Researcher: The target is an OTU domain-containing protein.

Target sequence: MAKITNYFPHDANARNDSKIVNLRMALGAEGYGIYFMILERMREDANYMSVKDYNMLAFDLRVDASKVKKVVEGFGLFAFTEDGECFYSESFLRRMNVKDEKRRRRSEAGKRGAEQRWGDKEDADAT

Starting minibinder: SKRNERLIEKISKKQQAALESGDVEELIEVFEEYFRILDILEKDGDYELLEKLFSMFRNFFFKMLQ

Backbone model:
Amino acid sequence: MAKITNYFPHDANARNDSKIVNLRMALGAEGYGIYFMILERMREDANYMSVKDYNMLAFDLRVDASKVKKVVEGFGLFAFTEDGECFYSESFLRRMNVKDEKRRRRSEAGKRGAEQRWGDKEDADAT
Amino acid sequence: SKRNERLIEKISKKQQAALESGDVEELIEVFEEYFRILDILEKDGDYELLEKLFSMFRNFFFKMLQ
């Protein structure tokens, strides 16, 4: 059990660590930055997804669309919806769903008194 | 909290040093430290510093590309 989670990049899955190493080797700090900025945009989406529009992403990030496409498609870091219109990170989606559940439980507990207290310890091992 | 403010100040200095050096490993270390601080601020519910962190990070990314 890989305790303490992978400090970088918050993915406790060893396979994802290997994928991040490949990203850094191929695209350096720019590729890693593109990856992180895409996750930031997904965090603000209601479903934690992005439309597969690499030109739009490249415009927002001020980088070449070919680099955005390589980051999204070339390292196994993202998955695509069945219709191919959107993409997402399974590990990030799991992490954000755990955080949302913690936030919801905390809000409900405050409003209802101590009706249910659900300690969520899964954030560190979101696999 | 004072600890979280100190973390922000520390990464702010690390960002500046990495931009000045242009060293790839230093730049990558900034992104990785950012994730660590993000987790701390989210766990603590420190949303004001969290917004500051996001703003600093986006600015760092754009400066790195220049």

Modeller: All structures and binding effects here are computed, not measured, and may be mistaken.

Researcher: The first trial is E32->F in binder helix 2, where the glutamate only grazes target Y32. Would one anticipate weaker binding than for the start, our baseline?

Modeller: Yes, much weaker binding is predicted. No reliable bound arrangement emerges, and the glutamate's faint contact doesn't explain so large a loss.

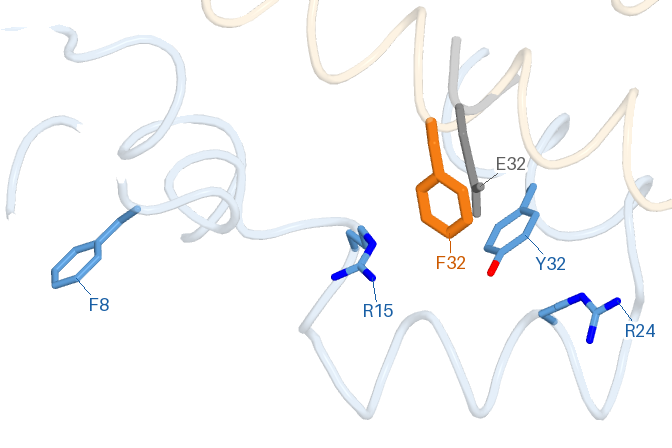
E32->F near target R24 and Y32, with the old side chain gray, the new one orange and target residues blue. The close-ups each come from a single predicted structure, whose polar contacts are dashed; the text counts only contacts that most of the models share.

Researcher: F35->M in helix 2 comes with F61->L in helix 3. Binder F35 rests against target F36 and L39, and binder F61 against target G33, I34, M37, L61 and V63. Gain, loss or neutral?

Modeller: A large predicted loss, with no dependable placement of the binder. These hydrophobic surfaces may need aromatic bulk, but neither edit can be blamed alone.

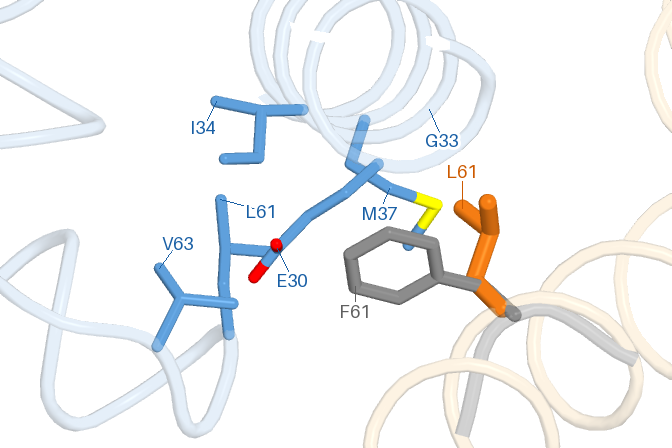
F61->L overlaid on the baseline pose, near target G33, I34, M37, L61 and V63.

Researcher: L38->E is paired with F62->K. Binder L38, in helix 2, has no consistent contact, while F62, in helix 3, lies against target L61 and R62. Does the variant lose or gain affinity?

Modeller: It is predicted to lose affinity. Binder E38 forms a salt bridge with target R43 but sits near the like-charged target E40. Binder K62 makes no lasting contact, though binder F35 gains one with target R95. Repulsion, lost packing or both could be responsible.

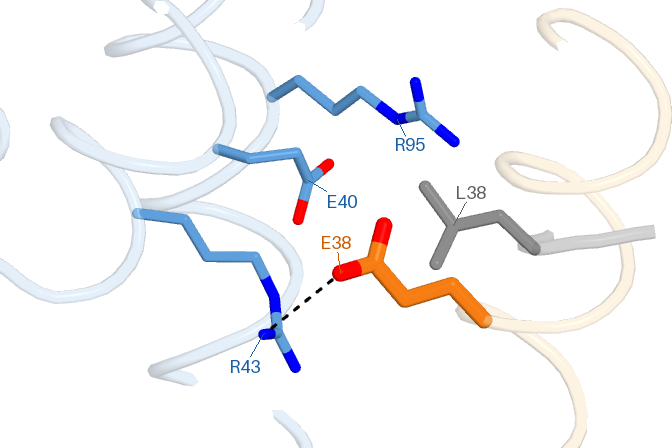
L38->E with target E40, R43 and R95.

Researcher: F35->V alone replaces the ring lying against target F36 and L39. Does it compromise recognition?

Modeller: Yes, predicted recognition suffers badly, leaving no trustworthy complex. Valine is hydrophobic too, but probably too short to cover that patch.

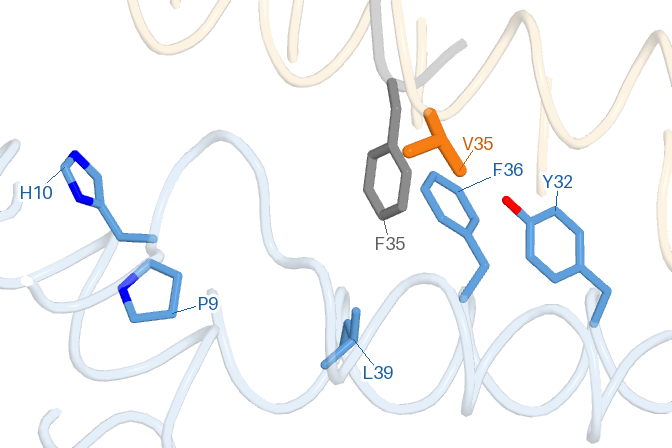
F35->V with target Y32, F36 and L39.

Researcher: Take F31->R in helix 2 with F54->H in helix 3. Binder F31 touches target G33 and F36, and binder F54 touches target E40. What happens to complex formation?

Modeller: It is predicted to be strongly disfavoured, and the binder's position becomes uncertain. Burying arginine's charge against a nonpolar surface could be costly, though the histidine may contribute.

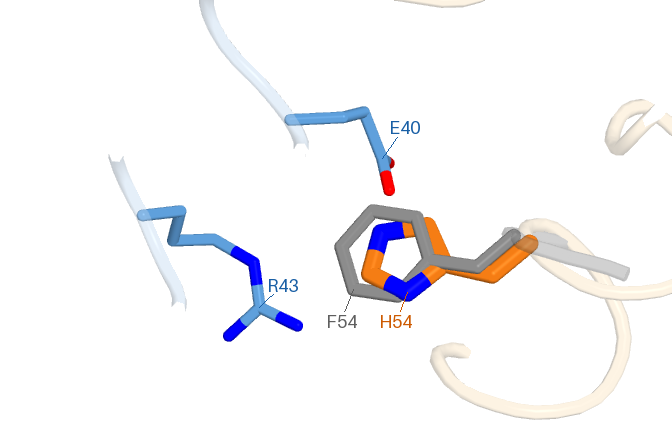
F54->H overlaid on the baseline pose, near target E40 and R43.

Researcher: In helix 2, binder I28 leans on target R24. Would I28->T bind any differently from the baseline?

Modeller: Yes, more weakly in the prediction, with no clear docking arrangement. The smaller, polar threonine probably offers less surface to the arginine's hydrocarbon stem.

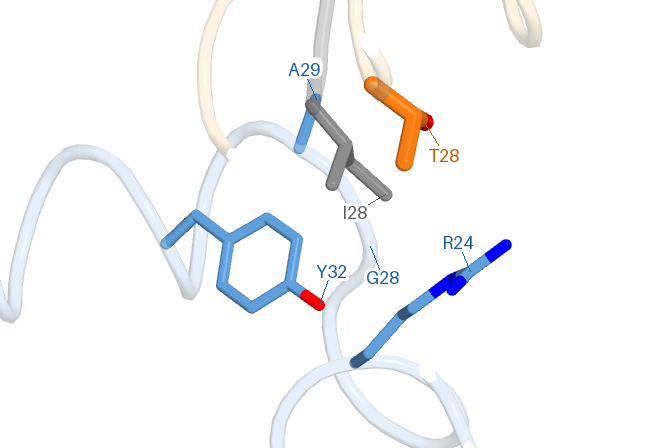
I28->T with target R24, G28, A29 and Y32.

Researcher: F35->L again replaces the ring against target F36 and L39. Would one anticipate weaker binding?

Modeller: Yes, weaker binding is anticipated, though the drop is smaller than with valine. The bound geometry remains doubtful. Leucine's extra reach may only partly substitute for a broad aromatic face.

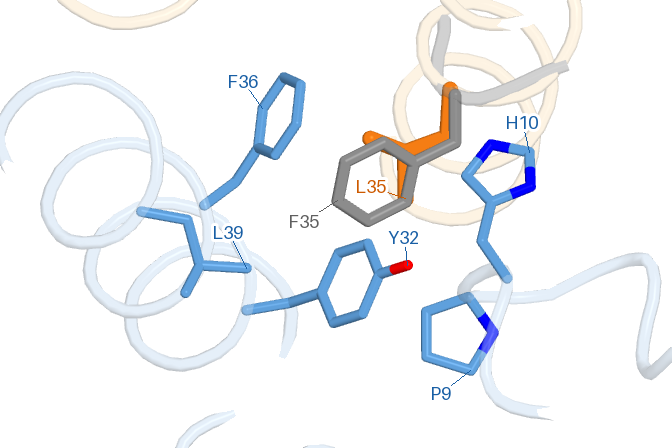
F35->L overlaid on the baseline pose, near target Y32, F36 and L39.

Researcher: Binder M64, near the end of helix 3, sits against target A29. Is M64->Q a gain, a loss or neutral?

Modeller: A large predicted loss, without a convincing complex. Glutamine is similar in length, so the likely problem is a polar amide facing alanine's methyl group.

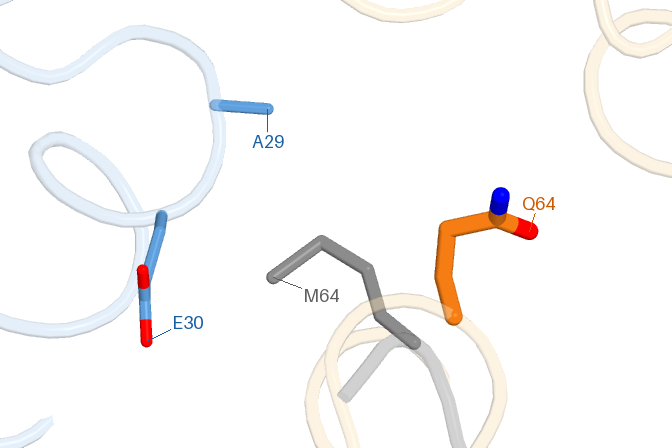
M64->Q with target A29 and E30.

Researcher: Binder V24, at the start of helix 2, has no stable target contact. Does V24->D lose or gain affinity?

Modeller: It gains predicted affinity and becomes the baseline. Binder D24 only brushes target G28 and A29, which hardly explains the gain. Aspartate can suit the exposed backbone amides where a helix begins, as one does near target A29.

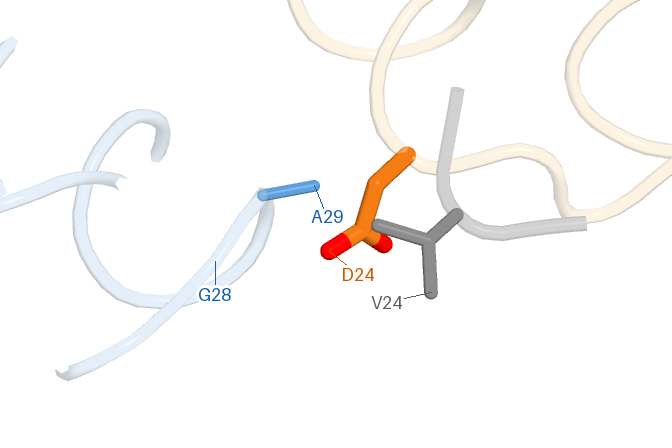
V24->D with target G28 and A29.

Researcher: F62->V changes the side chain resting on target L61 and R62. Does it compromise recognition?

Modeller: Yes, modelled recognition is poorer. Binder V62 keeps target R62 but loses target L61, probably for lack of reach. Binder E25 gains a salt bridge to target R24, while binder F35 and L65 lose contact with target E40 and V63, respectively.

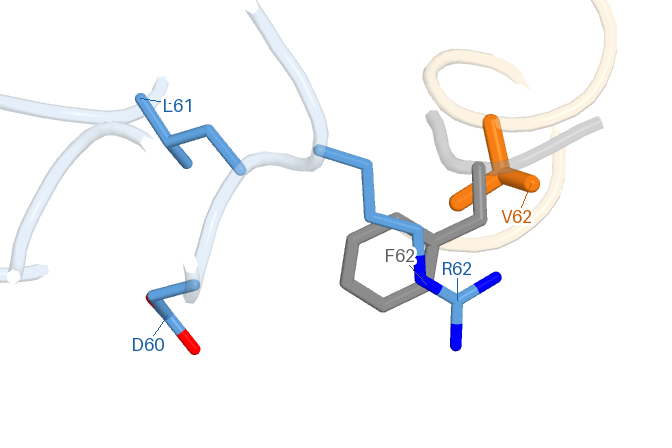
F62->V with target D60, L61 and R62.

Researcher: F62->D puts an acid in place of that same ring beside target L61 and R62. How does complex formation respond?

Modeller: It is predicted to be disfavoured. Binder D62 forms a salt bridge with target R62, and the other contacts shift as they do with valine. Charge pairing apparently cannot replace the ring's packing.

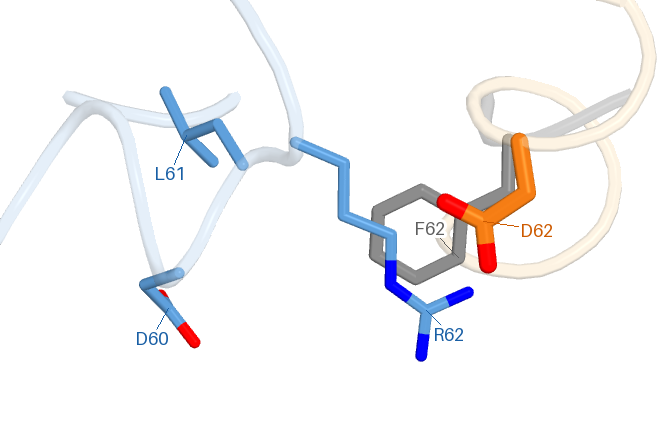
F62->D with target D60, L61 and R62.

Researcher: K43->D in helix 2 comes with L65->I in helix 3. Binder K43 has no regular partner, while L65 touches target E30 and V63. Would binding differ?

Modeller: Yes, it is predicted to be stronger, and both edits join the baseline. Binder D43 lightly contacts target K99, binder I65 settles against target R62, and binder E25 forms a salt bridge with target R24. The charge reversal near a lysine may help, as may the repacking, but their effects cannot be separated.

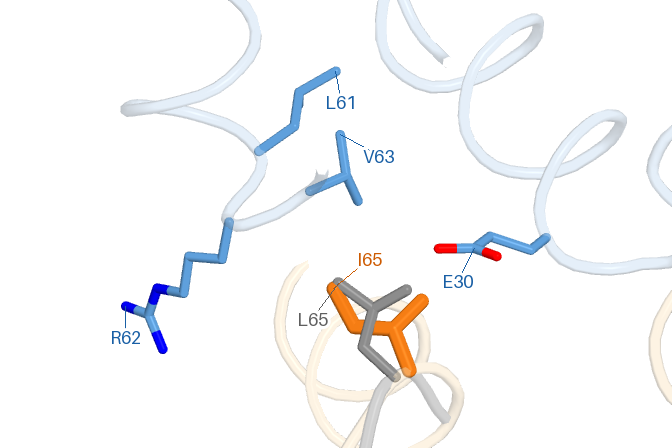
L65->I with target E30, L61, R62 and V63.

Researcher: M64->R replaces the methionine against target A29. Would one expect weaker binding than the baseline's?

Modeller: Yes, far weaker binding is expected. Binder R64 scarcely meets target A29, although binder D39 gains contact with target K99. Together with the glutamine result, this suggests a need for a nonpolar side chain.

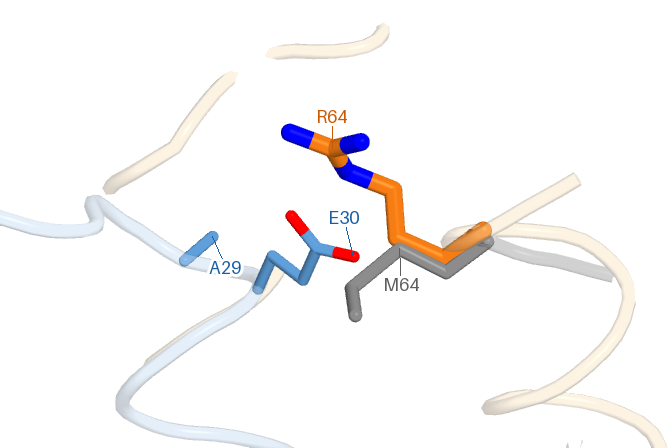
M64->R with target A29 and E30.

Researcher: Binder D44, in helix 2, makes no persistent target contact. Is D44->E a gain, a loss or neutral?

Modeller: Neutral for predicted binding, so the baseline keeps D44. Glutamate also finds no partner and preserves the charge, which probably explains the similar result.

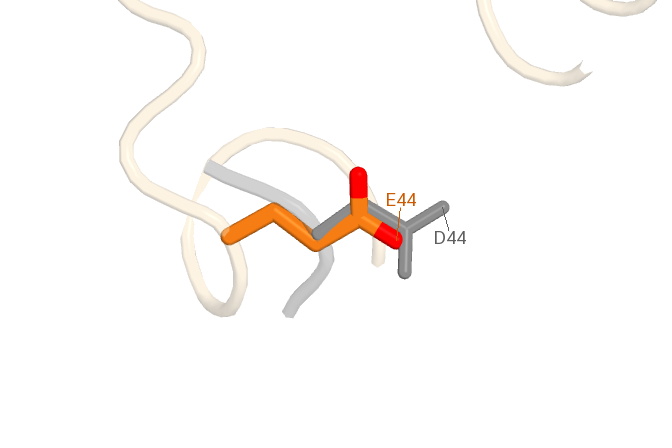
D44->E, with no target residue close enough to draw.

Researcher: Binder F31 now lies against target Y32, G33 and F36. Does F31->V lose or gain affinity?

Modeller: It gains a great deal of predicted affinity and becomes the baseline. Binder V31 touches only target Y32, but its neighbours adjust. Binder D24 hydrogen-bonds to the backbone of target A29, binder I28 reaches target G28, and binder E32 takes over from E25 in the salt bridge to target R24. Binder L27 leaves target A29, and binder E32 loses its hydrogen bond to target Y32. The smaller side chain may let helix 2 seat more snugly.

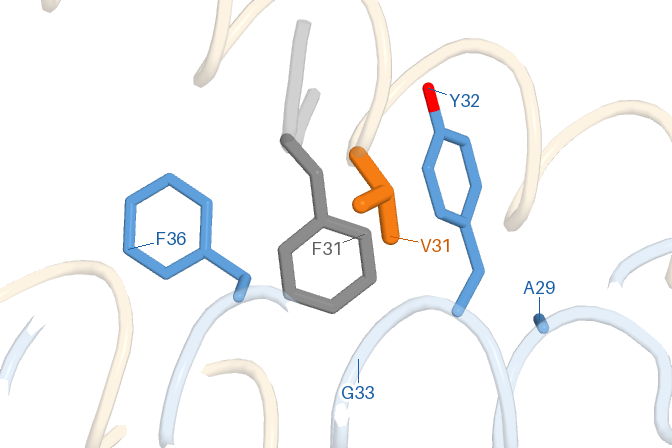
F31->V with target A29, Y32, G33 and F36.

Researcher: Binder F54 now rests on target F36, E40 and R43. Does F54->H alone compromise recognition?

Modeller: Yes, predicted recognition declines. Binder H54 touches and hydrogen-bonds to target E40 but gives up target F36 and R43. Binder I28 loses target G28, binder Y34 loses target F36, and binder E32 trades its salt bridge for a hydrogen bond to target Y32. Binder V31 gains target F36, and binder R58 hydrogen-bonds to the backbone of target D60. These gains seem not to repay the lost packing and salt bridge.

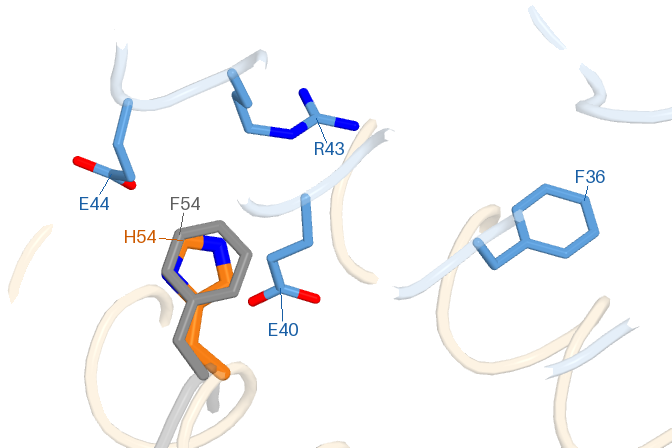
F54->H with target F36, E40, R43 and E44.

Researcher: Which design is best overall?

Modeller: The one carrying V24->D, F31->V, K43->D and L65->I, which is predicted to bind far better than the start.

Its sequence: SKRNERLIEKISKKQQAALESGDDEELIEVVEEYFRILDILEDDGDYELLEKLFSMFRNFFFKMIQ

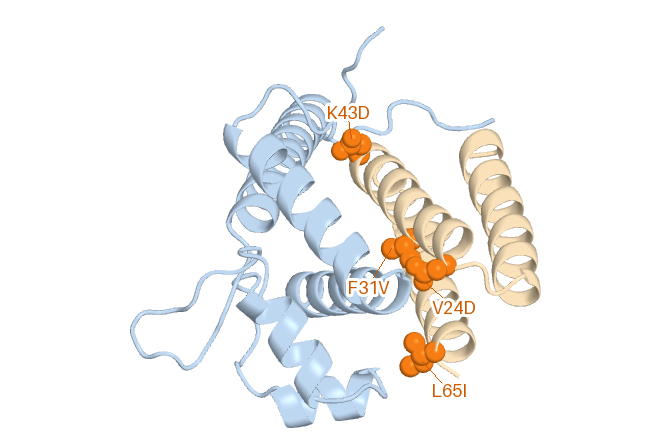
The final complex, with the target pale blue, the binder pale orange and side chains that differ from the start as orange spheres.

Researcher: What does this target want from a binder?

Modeller: The predictions favour hydrophobic packing from helices 2 and 3. That means phenylalanine at binder 35 against target F36 and L39, at binder 54 against target F36, E40 and R43, and at binder 62 against target L61 and R62. Binder I28 suits target R24, and binder M64 suits target A29. Binder F57 and F61 cover the surface around target G33 and M37, though no trial isolates them. At binder 31, the smaller valine is much preferred to phenylalanine.

Around that core, the favoured design has binder D24 at the backbone of target A29, and salt bridges from binder E32 to target R24, binder E42 and D43 to target K99, and binder R58 to target D60. The predictions argue against shrinking binder 35 or 62 and against polar replacements at binder 28, 54, 62 or 64, even where these add a hydrogen bond or salt bridge.